# Mutating a nanobody against an acyl carrier protein

The nanobody covered a mixed surface on an acyl carrier protein from unclassified Betaproteobacteria: part of the N-terminal helix, an acidic helix end with the loop after it, and a hydrophobic patch near the C-terminus. Every structure and outcome here came from computation, not measurement.

Target sequence: MANELQQKIQRFILENYLFTDDPAALSPDESLLKQGIVDSTGMMQIIAFIEEELGVPVADEEMIPENLESVNKIVRFALSKLQTA

Starting nanobody: QVQLQESGGGLVQPGGSLRLSCAASGLTSSPNRMSWYRQAPGKERELVATTAYSVDITQYADSVKGRFTISRDNAKNTVSLQMNSLKPEDTAVYYCNLIIVRSRVYDDYWGQGTQVTVSS

Predicted starting complex, target first:
Amino acid sequence: MANELQQKIQRFILENYLFTDDPAALSPDESLLKQGIVDSTGMMQIIAFIEEELGVPVADEEMIPENLESVNKIVRFALSKLQTA
Amino acid sequence: QVQLQESGGGLVQPGGSLRLSCAASGLTSSPNRMSWYRQAPGKERELVATTAYSVDITQYADSVKGRFTISRDNAKNTVSLQMNSLKPEDTAVYYCNLIIVRSRVYDDYWGQGTQVTVSS
């Protein structure tokens, strides 16, 4: 369940921002912004991807590093949105 | 227009089972999430179960885990809730909810509700 979501998010980032299908190119704990993997536009595209995959809205005030900085943080945040619906 | 129709509610004794069903019509796109909520008299509406369409992720309220099972038939745009081991505290109006997200536009649809009463 959560593993499937992690794999989809990781693949989305690998394909669109790292241009590879190699999972070793992206650690699920590394910072997407500090490592220069994505910029602010890229984070918005990741957010839109999550909104469509789970049918959950992400508010502007939720777009913070604590929620979005790494693949693992994004997965944890996305799953929490399903519980608070 | 999008319409949701719940069915399967009724009166049942404690320990019994019911299966709720929700059929969606008028859809112009596939749903992103389908859910069941319930509202008991004098209480706020609460999430019971939810399932995402694109990933196999299902969440349940703690109070129903192990007793209730949500399932969906994406070809028929139908979601069901199997409710086993029912308790008097499960008494409520149960609502089907459907979410469609398109280009960050979030559309939220609700059924009219079906009454579930658990009483001897």

Numbering runs sequentially along each chain, without an antibody scheme. All mutations were in the nanobody, and each trial was built on and compared with the best design so far, called the template.

## Trial 1: glutamine 59 to alanine

Gln59 in CDR2 lay against target Leu82 and Gln83 and hydrogen-bonded to the latter. Following its mutation to alanine, the complex showed improved predicted binding, and this became the template.

Ala59 still touched both residues, although the hydrogen bond and some contacts elsewhere disappeared. A small nonpolar group may have suited the leucine's surroundings better, but the contacts alone did not explain the gain.

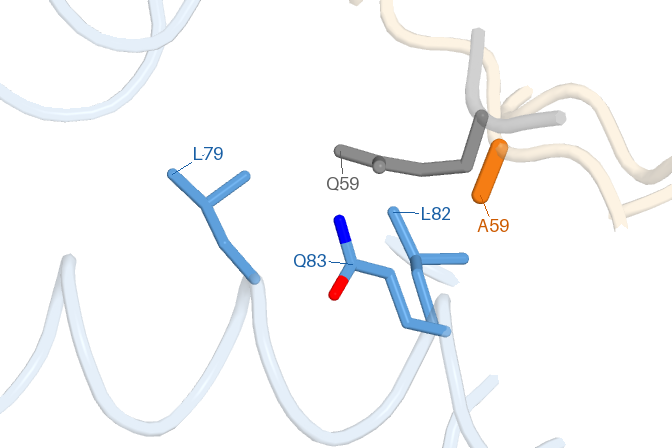
Glutamine 59 to alanine beside target Leu79, Leu82 and Gln83, with the old side chain gray, the new one orange and target residues blue. The close-ups each come from a single predicted structure, whose polar contacts are dashed; the discussion ignores those that don't recur across predictions.

## Trial 2: isoleucine 57 to tryptophan, valine 101 to asparagine

Ile57 in CDR2 nestled among target Met1, Leu5, Leu79 and Leu82, while Val101 in CDR3 touched target Glu52. The computed verdict on the pair was a large loss.

The variant could not be placed reliably on the target. Tryptophan may have overfilled the hydrophobic patch, or asparagine may have been too polar, but their effects could not be separated.

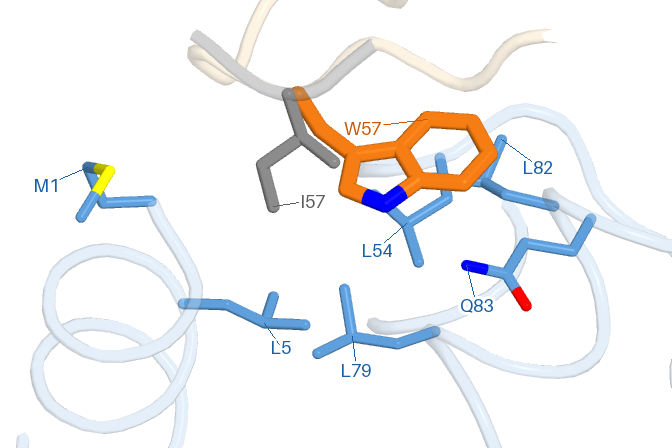
Isoleucine 57 to tryptophan, overlaid on the template's pose, among target Met1, Leu5, Leu79 and Leu82.

## Trial 3: valine 55 to histidine, aspartate 56 to leucine, arginine 104 to lysine

In CDR2, Val55 rested against target Glu4 and Lys8, and the Asp56 backbone hydrogen-bonded to target Met1 and Glu4. Arg104 in CDR3 touched target Ala48, formed a salt bridge with Glu51 and bonded to the Val58 backbone. Predicted affinity fell far below the template's.

No dependable binding geometry emerged. Lysine keeps arginine's charge but cannot bridge partners as widely, which may have mattered, though either CDR2 mutation could also have been responsible.

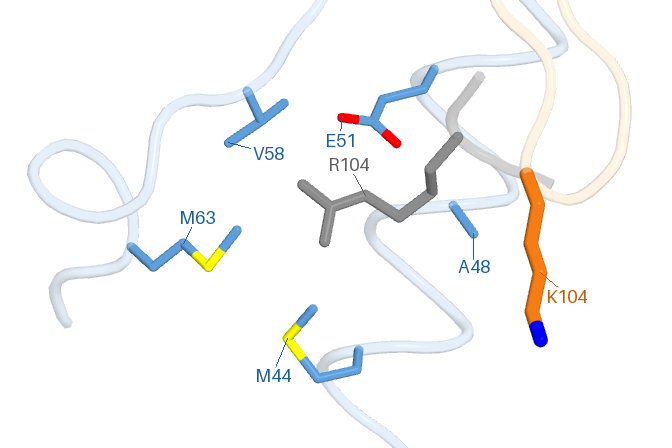
Arginine 104 to lysine, overlaid on the template's pose, near target Ala48, Glu51 and Val58.

## Trial 4: tyrosine 106 to serine

Tyr106 in CDR3 contacted target Glu51, Val56 and Pro57 and hydrogen-bonded to the Val56 backbone. With serine there, the modelled complex showed impaired binding.

Ser106 made no lasting contact, and new contacts from Val101 to target Glu51 and from Arg104 to target Met44 did not compensate. Aromatic rings stack well on proline, so losing the ring probably left the target loop less well covered.

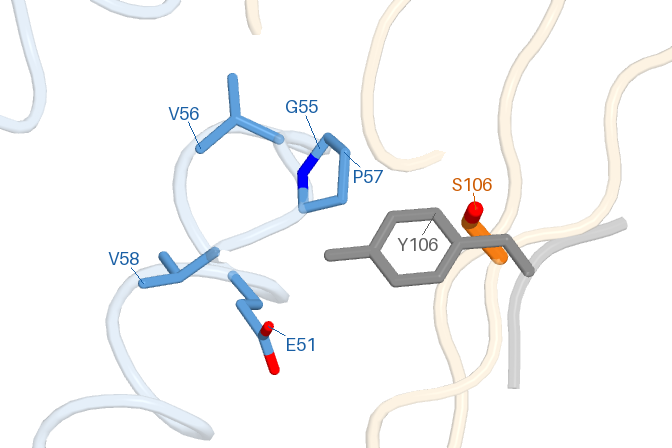
Tyrosine 106 to serine beside target Glu51, Val56 and Pro57.

## Trial 5: isoleucine 99 to valine, valine 101 to isoleucine

In CDR3, Ile99 sat against target Gly55, and Val101 against target Glu52. The predicted verdict was a gain, and both mutations entered the template.

Val99 kept the glycine contact, while Ile101 now lay across target Glu51, Gly55, Val56 and Pro57. Arg104 reached target Met44, and Tyr106 lost its hold on target Val56. Shifting one carbon's worth of bulk between the two positions plausibly fitted the loop better, though neither mutation was tested alone.

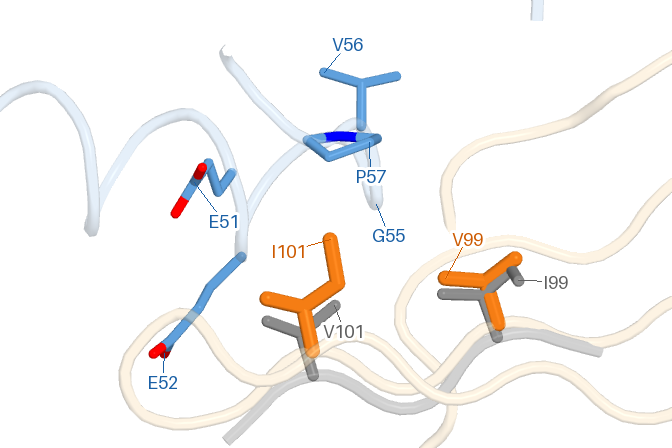
Valine 101 to isoleucine and isoleucine 99 to valine, with target Glu51, Gly55, Val56 and Pro57.

## Trial 6: arginine 102 to tyrosine

Arg102 in CDR3 only grazed target Glu52. With tyrosine in its place, predicted affinity declined from the template's.

Tyr102 found no consistent partner. The backbone hydrogen bond from Ser103 to target Glu52 vanished, as did the contact between Arg104 and target Met44. The arginine may have supported the loop's shape or offered useful positive charge near the acidic helix.

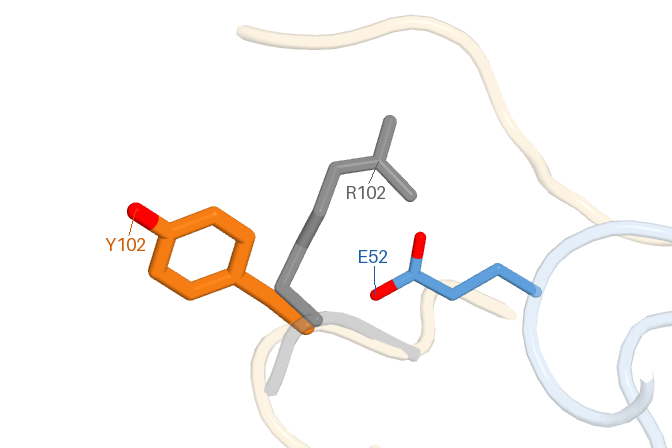
Arginine 102 to tyrosine near target Glu52.

## Trial 7: serine 54 to tyrosine

Ser54 in CDR2 hydrogen-bonded through its backbone to target Lys8. Following the mutation to tyrosine, predicted binding was essentially unchanged, so the template stayed.

Tyr54 made the same bond, and Asp56 picked up a backbone bond to target Met1. Because the link to the lysine used the main chain, the side chain probably mattered little.

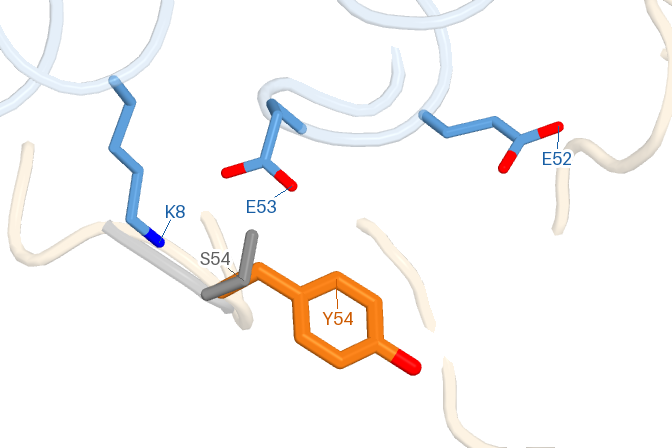
Serine 54 to tyrosine beside target Lys8 and Glu53.

## Trial 8: alanine 52 to proline

Ala52 in CDR2 touched target Leu54. Proline was computed to be a gain and was carried forward.

Pro52 kept that contact and also reached target Leu82. Its ring likely filled nonpolar space between the leucines, and its restricted backbone may have steadied CDR2.

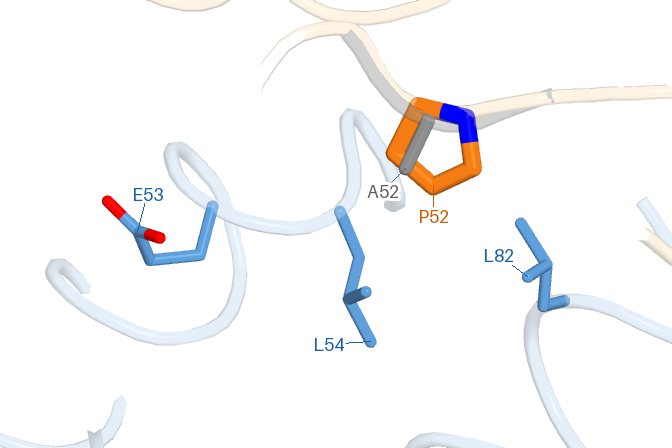
Alanine 52 to proline with target Leu54 and Leu82.

## Trial 9: valine 55 to tryptophan

Val55 lay against Glu4 and Lys8 on the target's first helix. Tryptophan brought a steep decline in predicted affinity.

Trp55 touched those residues plus target Leu5, but the backbone hydrogen bonds from Ser54 to target Lys8 and from Asp56 to target Glu4 were lost. Framework Leu47 also parted from target Ala85. The bulky ring probably pried CDR2 away from the helix, costing more than its extra contact earned.

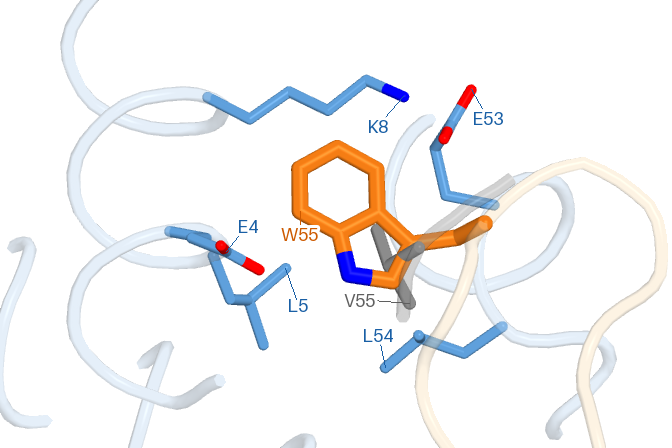
Valine 55 to tryptophan against target Glu4, Leu5 and Lys8.

## Trial 10: proline 52 to serine, valine 55 to alanine, serine 103 to isoleucine

Pro52 contacted target Leu54 and Leu82, Val55 contacted target Glu4 and Lys8, and the Ser103 backbone in CDR3 bonded to target Glu52. After these mutations, the complex showed severely impaired predicted binding.

The modelling settled on no trustworthy arrangement. Serine and alanine both removed nonpolar surface from CDR2, while isoleucine might have disturbed the CDR3 turn. No single mutation could be blamed.

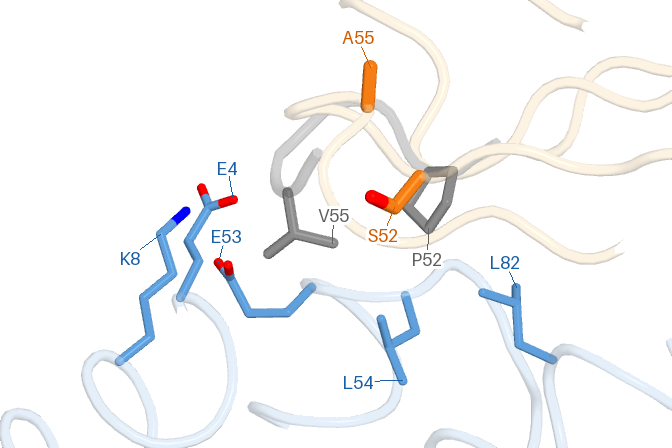
Proline 52 to serine and valine 55 to alanine, overlaid on the template's pose, with target Glu4, Lys8, Leu54 and Leu82.

## Trial 11: valine 55 to threonine

The template still held Val55 against target Glu4 and Lys8. The computed verdict on threonine was neutral, and valine stayed.

Thr55 touched only the lysine. Threonine is branched like valine and similar in size, so its tolerance, set beside the tryptophan result, suggested that shape mattered more here than strict hydrophobicity.

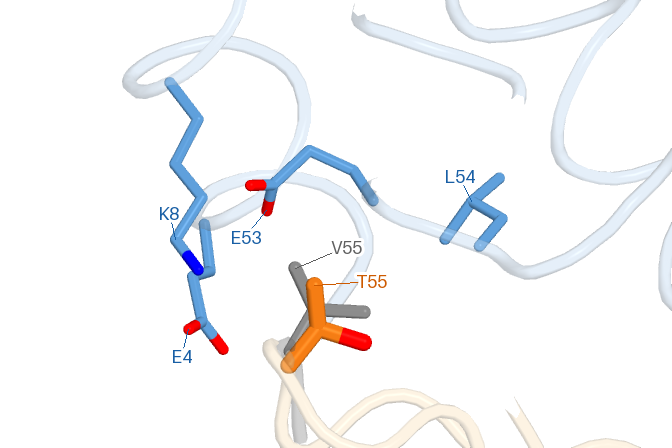
Valine 55 to threonine beside target Glu4 and Lys8.

## Trial 12: asparagine 32 to arginine

Asn32 in CDR1 hydrogen-bonded to the backbone of target Glu52. With arginine, predicted affinity dropped far below the template's.

The variant had no credible docked position. A positive charge might seem suited to this acidic helix end, but asparagine had been binding the main chain at short range, and arginine was probably too long to do the same.

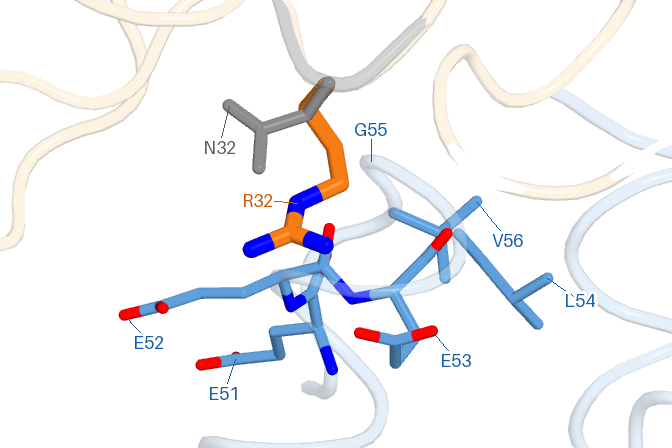
Asparagine 32 to arginine, overlaid on the template's pose, near target Glu51, Glu52 and Glu53.

## Trial 13: arginine 104 to leucine

Arg104 touched target Met44, formed a salt bridge with Glu51 and hydrogen-bonded to the Val58 backbone. Following its mutation to leucine, the modelled complex bound far more weakly.

Leu104 did not stay in touch with the target, and Ser103 lost its bond to target Glu52. Leucine offers neither the charge nor the reach of arginine, so CDR3 most likely lost an anchor.

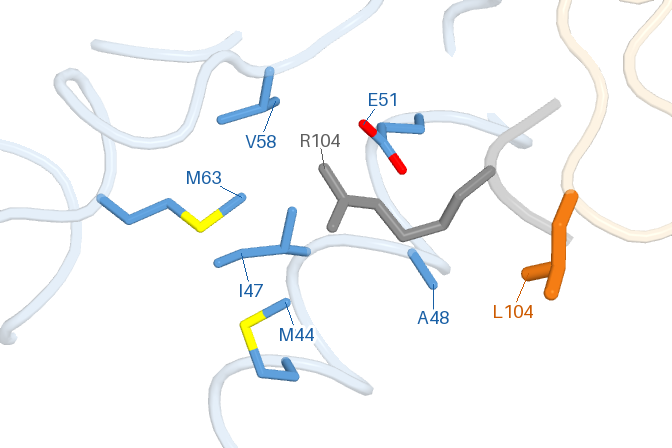
Arginine 104 to leucine with target Met44, Glu51 and Val58.

## Trial 14: serine 54 to asparagine

In this template, Ser54 touched target Glu53 as well as bonding through its backbone to target Lys8. Asparagine was predicted to be neutral and was not kept.

Asn54 preserved both interactions. As with tyrosine, this pointed to a position that worked mainly through its backbone.

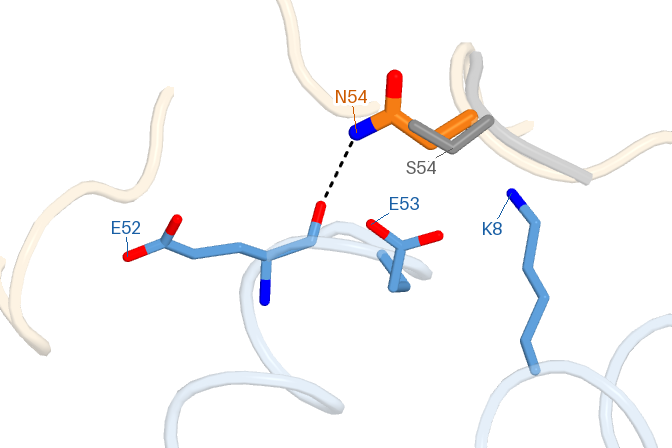
Serine 54 to asparagine beside target Lys8 and Glu53.

## Trial 15: tyrosine 106 to aspartate

By now Tyr106 contacted only target Pro57. With aspartate, predicted affinity declined from the template's.

Asp106 still touched the proline, but the bond from Ser103 to target Glu52 disappeared. Since serine had also fared worse here, the missing ring was the likeliest common cause, and negative charge near an acidic surface may have added to it.

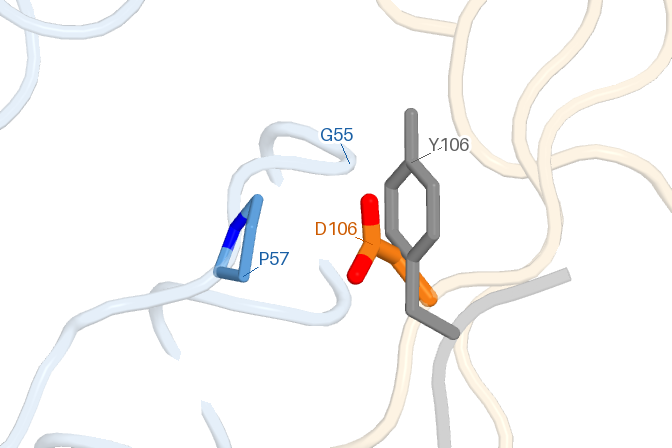
Tyrosine 106 to aspartate beside target Gly55 and Pro57.

## Trial 16: tyrosine 53 to phenylalanine, aspartate 56 to histidine, aspartate 107 to serine

Tyr53 in CDR2 and Asp107 in CDR3 had no persistent target contacts. Asp56 bonded through its backbone to target Glu4, with the two negative side chains close together. Following these mutations, the complex showed improved predicted binding, and all three were kept.

His56 retained the backbone bond and added a side-chain hydrogen bond to Glu4, while Phe53 and Ser107 stayed clear of the target. Exchanging repulsion for a hydrogen bond was a plausible explanation, but it was never isolated, and Ser107 also removed a negative charge.

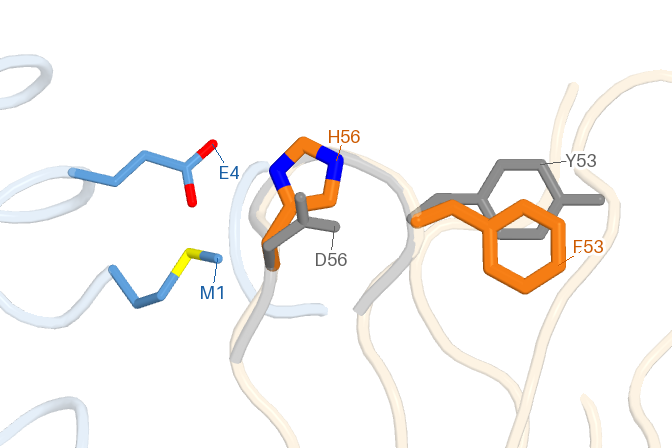
Aspartate 56 to histidine and tyrosine 53 to phenylalanine, with target Met1 and Glu4.

## The final design and what the target wanted

The best design came from trial 16 and carried Pro52, Phe53, His56, Ala59, Val99, Ile101 and Ser107. Its interface was modelled with confidence, and its predicted binding was far better than the starting nanobody's.

Final nanobody: QVQLQESGGGLVQPGGSLRLSCAASGLTSSPNRMSWYRQAPGKERELVATTPFSVHITAYADSVKGRFTISRDNAKNTVSLQMNSLKPEDTAVYYCNLVIIRSRVYSDYWGQGTQVTVSS

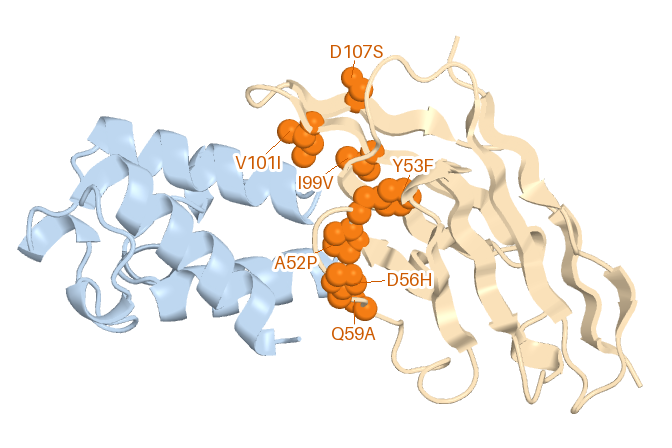
The final complex, with the target pale blue, the nanobody pale orange and side chains that differ from the start as orange spheres.

On the hydrophobic patch formed by target Leu5, Leu54, Leu79 and Leu82, the predictions favored compact nonpolar side chains: Pro52, Ile57 and Ala59, although Ile57 was never mutated alone. Along the target's first helix, they favored a small branched residue at nanobody position 55 and intact backbone bonds from positions 54 and 56. Position 54 tolerated different side chains, and a neutral hydrogen-bonding partner for target Glu4 appeared to suit position 56.

At the acidic helix end, the predictions favored the short Asn32 against the target backbone, Arg104 bridging target Glu51 and Val58, and arginine over tyrosine at position 102. Over the target loop from Gly55 to Pro57, they favored the Val99 and Ile101 pair together with an aromatic Tyr106.

The changes to avoid, by these predictions, were bulk at position 55, a long side chain at 32, loss of the arginine at 104 and small polar residues at 106. Added negative charge facing the target's glutamates also looked unpromising, though that evidence was less direct.